# Fitting a helical minibinder to an anti-sigma factor antagonist

How does a small protein cover a greasy surface while satisfying the polar groups scattered around it? That is the problem at this site on an anti-sigma factor antagonist from Chloroflexota. Its helices present leucine, isoleucine and valine beside serine, threonine, histidine and arginine, so both shape and charge come into play.

The target sequence: MAAANIVVNVRQISTKVGIIDIQGEVSASAEKALMDAYAQIGIASTRVIILNFTQMGYMNSSGIGLLVTLLIRVNRQKQHLQAYGLSEHYQQIFKLTRLSDVIHLYATEQDALQVAHTL

The starting binder, 70 residues long: SENLKEIAERLQEKIKKALRKALSFADEEDDDDDDDDEEDEEFEKAEKDLRKAIKEDVDFLEELLEKKKQ

Here is the predicted structure of the unmutated complex.
Amino acid sequence: MAAANIVVNVRQISTKVGIIDIQGEVSASAEKALMDAYAQIGIASTRVIILNFTQMGYMNSSGIGLLVTLLIRVNRQKQHLQAYGLSEHYQQIFKLTRLSDVIHLYATEQDALQVAHTL
Amino acid sequence: SENLKEIAERLQEKIKKALRKALSFADEEDDDDDDDDEEDEEFEKAEKDLRKAIKEDVDFLEELLEKKKQ
């Protein structure tokens, strides 16, 4: 198995909302950790998945591609994908690529959760 | 600024097209009844194409942003 510089933790907030905490590096090598975390969130009842990037060290273009794979999986299950904790640099990349139109960005966990409870 | 807007609009179109294709993998006229694998292959291709497009555009944007800092 490839060694990845990522630590991923799953928090099931409610039956409908889960958070994936991301620490370290998001690159192509993070694929197993991220997809295992997604599988761990209770898919049948889960409506919103929130990515927590507050402890992420950096992310390269391959890592952003991996997030697109995750987005596609989430959309197939009629779920919503949110994120918070991105640095200003990555927020600009998400805006310029329009990924922020499909992975909605929030400033804090509280902001993301407030929206998630309306979905 | 102007070039970045054009890149963003092009990428948005690619994302929408690839997502639509990945989520709408059934084509009833071309559906091969023996072969659910064809639907999975189209989905995987759409996913792969979108990942490649995003990676290329992100790489380009990172270069532009770094050059602008200079």
């Amino acid at each position: 198995m490839a060694a990845a510089n990522i630590v991923v933790n799953v928090r099931q907030i409610s039956t409908k909302v889960g958070i994936i905490d991301i620490q370290g590096e998001v690159s192509a090598s993070a694929e197993k950790a991220l997809m295992d975390a997604y599988a761990q969130i209770g898919i049948a009842s889960t409506r919103v998945i929130i990515l927590n990037f507050t402890q992420m060290g950096y992310m390269n273009s391959s890592g952003i591609g991996l997030l697109v794979t995750l987005l596609i999986r989430v959309n197939r299950q009629k779920q919503h994908l949110q994120a918070y904790g991105l640095s200003e640099h990555y927020q600009q990349i998400f805006k310029l690529t329009r990924l922020s139109d499909v992975i909605h960005l929030y400033a804090t966990e509280q902001d993301a959760l407030q929206v998630a409870h309306t979905l | 600024s102007e070039n970045l807007k054009e890149i963003a609009e092009r990428l948005q179109e690619k994302i929408k097209k690839a997502l639509r294709k990945a989520l709408s993998f059934a084509d009833e006229e071309d559906d091969d009844d023996d072969d659910d694998d064809e639907e999975d292959e189209e989905f995987e291709k759409a996913e792969k194409d979108l990942r490649k497009a995003i990676k290329e555009d992100v790489d380009f944007l990172e270069e532009l942003l770094e050059k602008k800092k200079q």

All structures and binding changes here are predicted by computation, and none is confirmed by measurement. Each step makes one or two substitutions in the template, the best design so far, and is judged against it.

## The far end of the second helix

Step 1 pairs A26L with L65R. Binder Ala26, in the first helix, has no steady partner, while Leu65, in the second, rests on target Gln92 and Ile93. Before these go on the order sheet, do they hurt binding?

Prediction: yes, binding suffers, and the template stays. The variant has no reliable placement on the target. Added bulk at 26 or a new charge at 65 could be responsible.

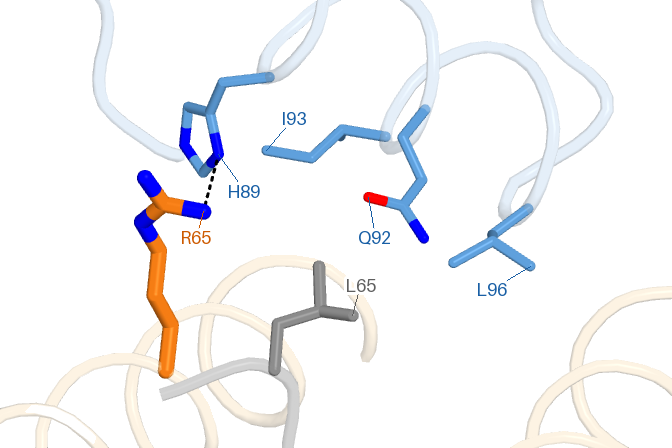
L65R near target His89, Gln92, Ile93 and Leu96, with the old side chain gray, the new one orange and target residues blue. Dashes in these pictures mark polar contacts in a single prediction; some don't hold up in repeat predictions, and the text doesn't count them.

Step 2 makes V58T and E62Q. Binder Val58 touches target Ser61, Ile64 and Ile93, and Glu62 lies against Ile93 while hydrogen-bonding to His89. Does this pair weaken binding?

Prediction: yes, it does, and both are dropped. The complex cannot be modelled with confidence. Both substitutions roughly preserve shape, so a hydroxyl among nonpolar neighbours or the lost negative charge may be the cost.

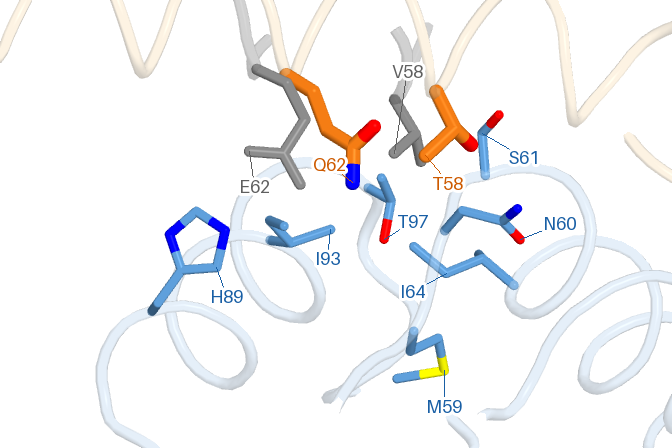
V58T and E62Q with target Ser61, Ile64, His89 and Ile93.

## The middle of the interface and its flanks

Step 3 tries I54Q and K55H. Binder Ile54 meets target Val68 and Leu99, and Lys55 runs along Ser61 and Ser62. Would you estimate that binding is strengthened, weakened or preserved?

Prediction: weakened, so neither is kept. No dependable binding arrangement emerges. Burying glutamine's amide against hydrocarbon is a plausible penalty, though the histidine may contribute.

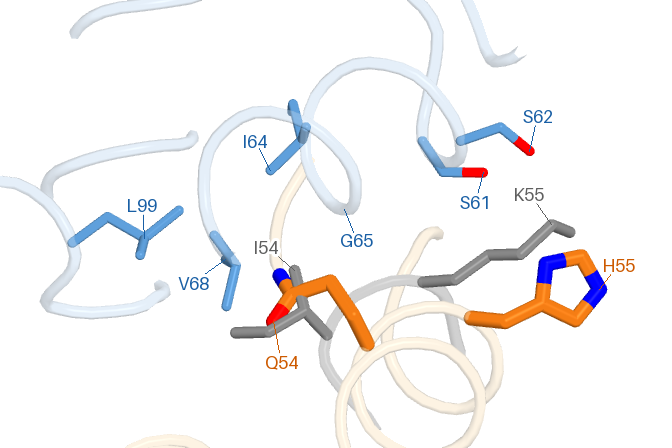
I54Q and K55H, laid onto the earlier design's pose, near target Ser61, Ser62, Val68 and Leu99.

Step 4 combines I54V and L61I. Binder Ile54 sits on target Val68 and Leu99, and Leu61 on Leu96. Would ordering this variant cost us binding?

Prediction: no, it helps, and both substitutions enter the template. Val54 touches target Ile64, Gly65 and Val68, while Ile61 keeps Leu96. The first helix gains contacts with target Ile72 and Val102, although binder Glu47 loses Thr69 and Leu23 loses Asn75. The reshaped nonpolar face may seat better, but neither substitution can be credited alone.

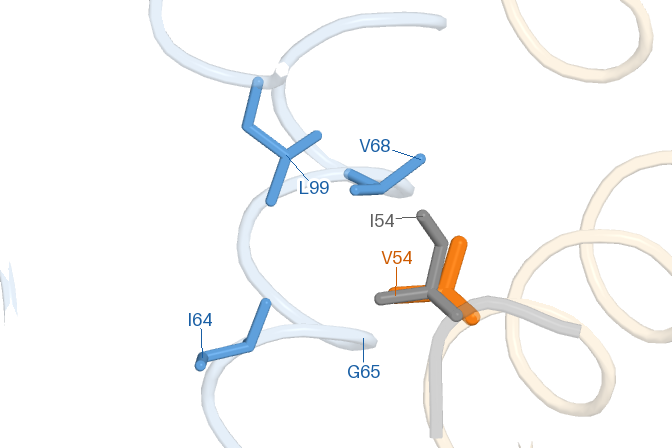
I54V beside target Ile64, Gly65, Val68 and Leu99.

Step 5 brings L4N and V54I. Binder Leu4 only grazes target Leu96, while Val54 contacts Ile64, Gly65 and Val68. Is binding weakened?

Prediction: yes, greatly, and the template holds. The binder's position becomes uncertain. Since the starting design accommodates Ile54, it may suit this template less well, or asparagine, a poor helix former, may unsettle the first helix.

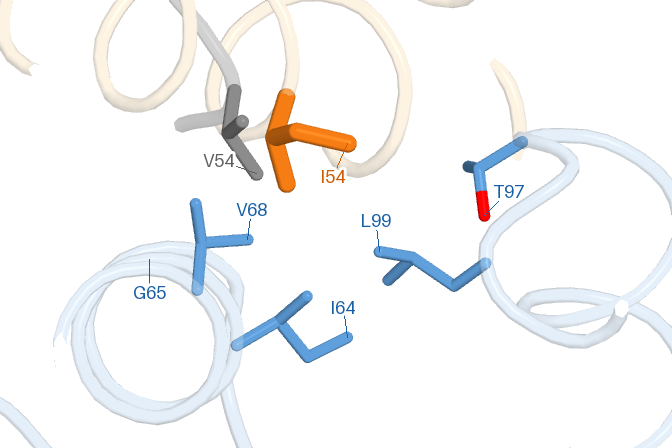
V54I among target Ile64, Gly65, Val68, Thr97 and Leu99.

Step 6 introduces E47K and E62D. Binder Glu47 touches target Ile72 and forms a salt bridge with Arg73, while Glu62 now just brushes His89 and Ile93. What is your estimate: stronger, weaker or unchanged?

Prediction: far weaker, so both are discarded. No trustworthy complex appears. Lysine probably turns attraction to Arg73 into repulsion, and the shorter aspartate may add to the loss.

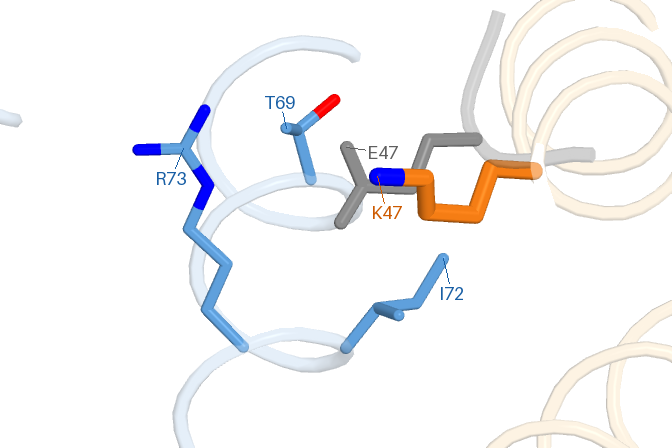
E47K facing target Thr69, Ile72 and Arg73.

Step 7 makes K55M alone, where binder Lys55 lies along target Ser61 and Ser62. Before we order it, does it hurt binding?

Prediction: no, it is essentially neutral, and the template keeps lysine. Methionine touches the same serines, suggesting that a slender, flexible chain serves here with or without a charge.

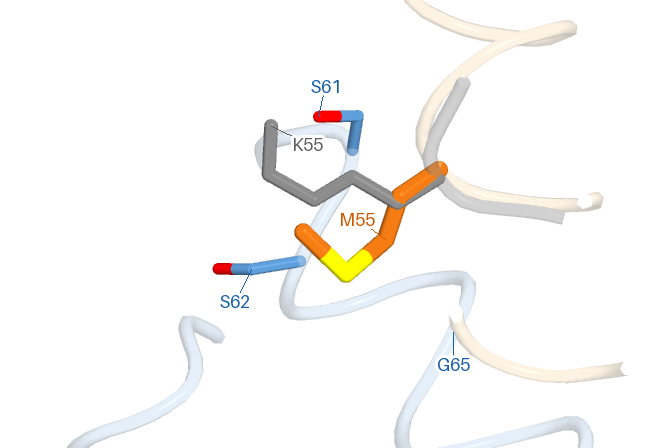
K55M alongside target Ser61, Ser62 and Gly65.

Step 8 couples K55R with L65H. Binder Lys55 borders those same serines, and Leu65 now touches target Gln92 and Leu96. Do these substitutions weaken binding?

Prediction: yes, sharply, and neither is retained. The model cannot place the binder convincingly. Arginine's broad tip might crowd the serines, or histidine might fit poorly at 65, but the pair leaves the cause open.

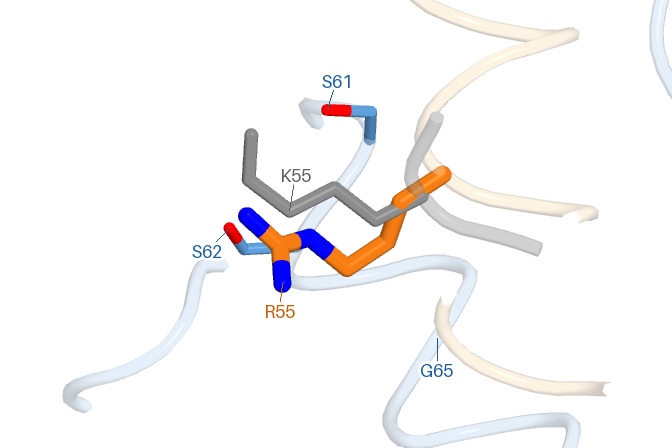
K55R near target Ser61, Ser62 and Gly65.

## Around target Arg76, Thr97 and His89

Step 9 makes D40E and D57L in the second helix. Binder Asp40 forms a salt bridge with target Arg76, and Asp57 has no consistent contact. Do you expect binding to rise, fall or hold?

Prediction: it rises substantially, and both join the template. Glu40 keeps the salt bridge, and Leu57 reaches target Thr97. The first helix shifts its contacts: binder Gln12 trades Arg98 for a hydrogen bond to the Leu96 backbone, Ile15 replaces Leu11 against Thr97, and Ala22 meets Ile72. Replacing an unpaired charge with a nonpolar contact plausibly helps, and both new residues favor helices more than aspartate does. Their shares cannot be separated.

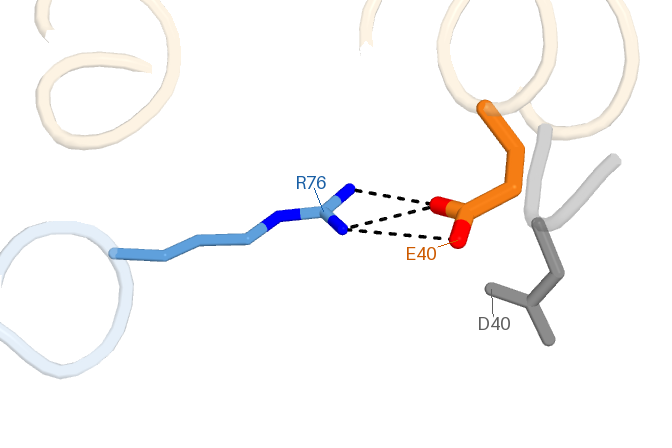
D40E opposite target Arg76.

Step 10 tests Q12I and A26D in the first helix. Binder Gln12 holds that hydrogen bond to the target Leu96 backbone, and Ala26 now nestles against Asn75 and Arg76. Would putting these on the order sheet harm binding?

Prediction: yes, badly, so the template stands. Ile12 only skims target Leu96 and Arg98, and Asp26 finds no lasting partner. Binder Arg51 gains a salt bridge to target Glu31, but hydrogen bonds to Asn75 and Thr69 disappear. Isoleucine's side chain cannot replace glutamine's hydrogen bond, and aspartate may fit poorly where alanine sits close.

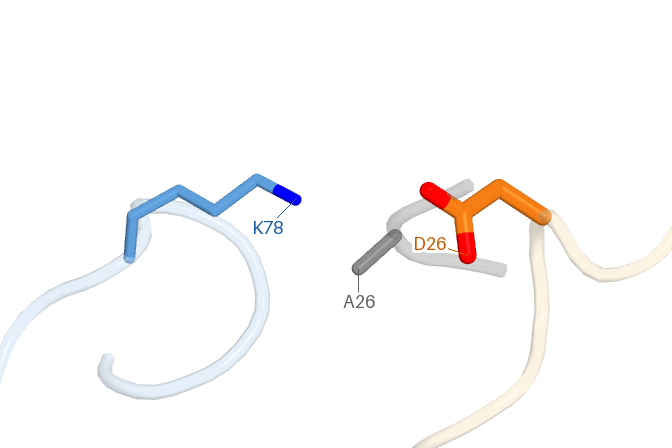
A26D near target Lys78, with the old binder laid onto the new pose.

Step 11 pairs E40Q with L50K. Binder Glu40 makes the salt bridge to target Arg76, and Leu50 covers Val68 and Ile72. Does binding weaken?

Prediction: yes, by a wide margin, and both are set aside. The modelled placement is unreliable. Removing a salt bridge and putting a charge on a greasy patch could each explain it.

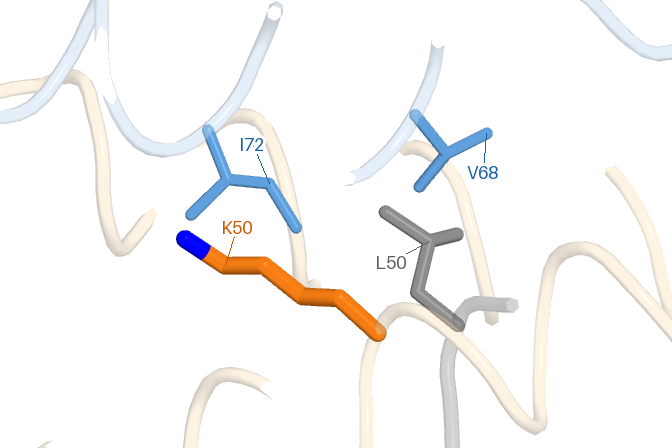
L50K, laid onto the earlier design's pose, over target Val68 and Ile72.

Step 12 tries A26I and E62Y. Binder Ala26 contacts target Asn75 and Arg76, and Glu62 hydrogen-bonds to His89. Does your estimate favor a gain, a loss or no change?

Prediction: a large loss, so neither carries forward. Ile26 keeps alanine's partners. Tyr62 leaves His89, hydrogen-bonds to the target Met59 backbone and touches Asn60 and Ile93. Meanwhile, binder Ala22 loses Ile72 and Leu23 loses its backbone hydrogen bond to Asn75. The larger side chains may nudge the first helix away, offsetting the new contacts.

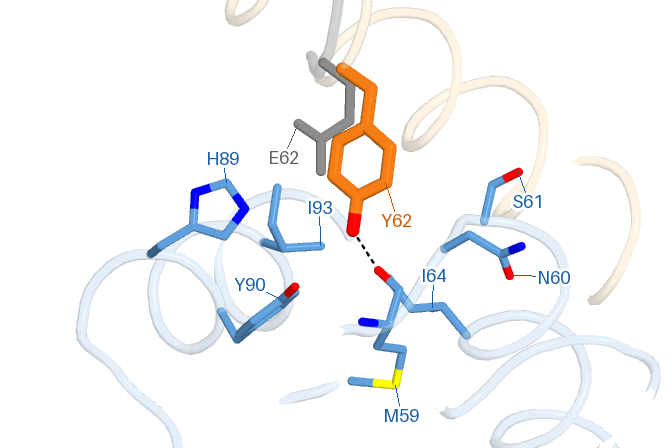
E62Y among target Met59, Asn60, His89 and Ile93.

Step 13 combines E40I and E62R, replacing the binder glutamates that engage target Arg76 and His89. Before ordering, should we expect binding to suffer?

Prediction: yes, severely, and the template is unchanged. No credible arrangement is found. Isoleucine cannot form the salt bridge, and arginine reverses the charge at 62, so polar anchors at both ends may be disturbed.

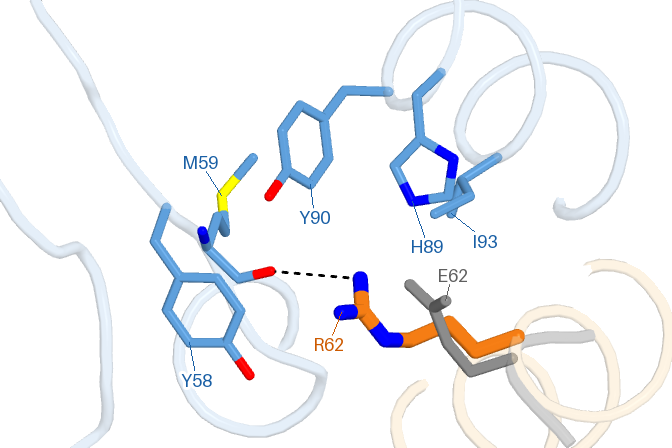
E62R near target Tyr58, Met59, His89, Tyr90 and Ile93.

## The rims at target His89 and Val102

Step 14 makes L65R alone. In this template, binder Leu65 has only a glancing contact with target His89. Does the substitution weaken binding?

Prediction: no, it strengthens it, and Arg65 enters the template. Arginine lies against His89 and hydrogen-bonds to it, probably making better use of this edge than leucine does. The loss in step 1 may therefore reflect A26L or the different template.

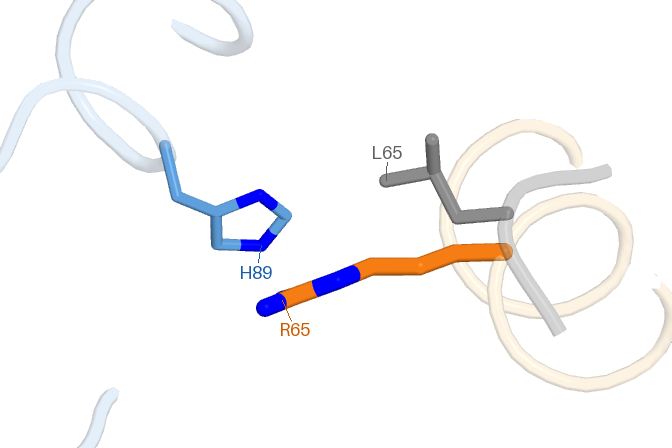
L65R beside target His89.

Step 15 introduces L19R and L50Y. Binder Leu19 touches target Val102, and Leu50 spans Val68 and Ile72. Would you call binding strengthened, weakened or preserved?

Prediction: roughly preserved, and the template stays. Arg19 keeps Val102, adding a salt bridge to target Asp101 and a hydrogen bond to the Arg98 backbone. Tyr50 keeps leucine's partners and adds Leu71. However, binder Lys55 loses its hydrogen bond to Ser61, and Glu47 and Arg51 shed contacts, so gains and losses may cancel.

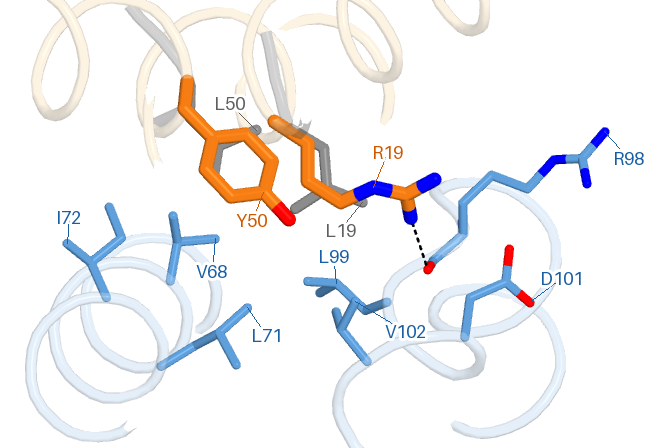
L50Y and L19R with target Val68, Leu71, Ile72, Arg98, Asp101 and Val102.

Step 16 pairs L19R with K55M. Binder Leu19 rests on target Val102, and Lys55 touches and hydrogen-bonds to Ser61. Before these are ordered, do they hurt binding?

Prediction: no, they are essentially neutral and are not adopted. Arg19 again engages target Asp101, Val102 and the Arg98 backbone, but sits near Arg98's positive charge. Met55 contacts Ser61, Ser62 and Gly65 without the hydrogen bond, and binder Arg51 loses its bond to the Gly65 backbone. The new polar contacts may merely offset these costs.

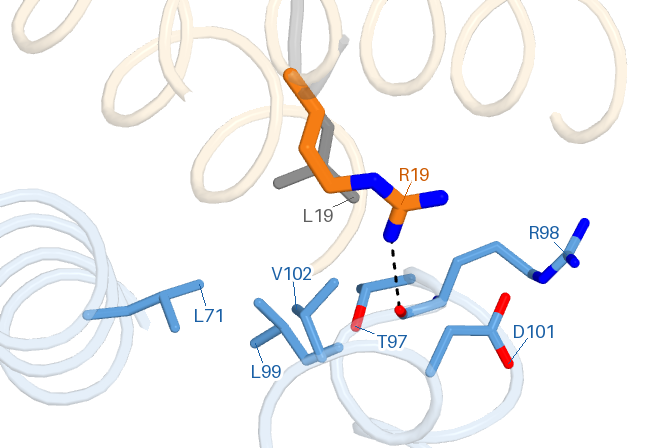
L19R near target Arg98, Asp101 and Val102.

## What this target wants

The best design comes from step 14 and carries D40E, I54V, D57L, L61I and L65R. Its modelled interface is confident, and it is predicted to bind far better than the start.

Its sequence: SENLKEIAERLQEKIKKALRKALSFADEEDDDDDDDDEEEEEFEKAEKDLRKAVKELVDFIEELREKKKQ

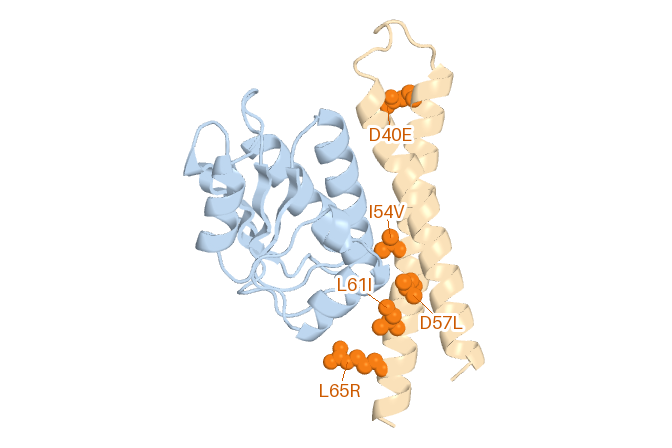
The final complex, with the target pale blue, the binder pale orange and side chains that differ from the start as orange spheres.

The predictions favor a nonpolar centre. Binder Leu50, Val54 and Val58 cover target Ile72, Val68 and Ile64, while Ile15, Leu57 and Ile61 meet Thr97 and Leu96. Small alanines at 22 and 26 sit close to Ile72 and Asn75.

Around that centre, they favor matched polar partners: binder Glu40 and Glu47 for target Arg76 and Arg73, Glu62 and Arg65 for His89, and Gln12 for the Leu96 backbone. Binder Arg51 and Asp59, never varied, add hydrogen bonds to Thr69 and Ser61. Methionine at 55 appears tolerated, as does arginine at 19 with tyrosine at 50, without a clear gain.

The predictions discourage polar side chains at 54 and 58, lysine at 50, anything larger than alanine at 26, and giving up the acids at 40 and 47 or the glutamate at 62. These cautions all come from paired substitutions, so each is an inference about where the damage lies.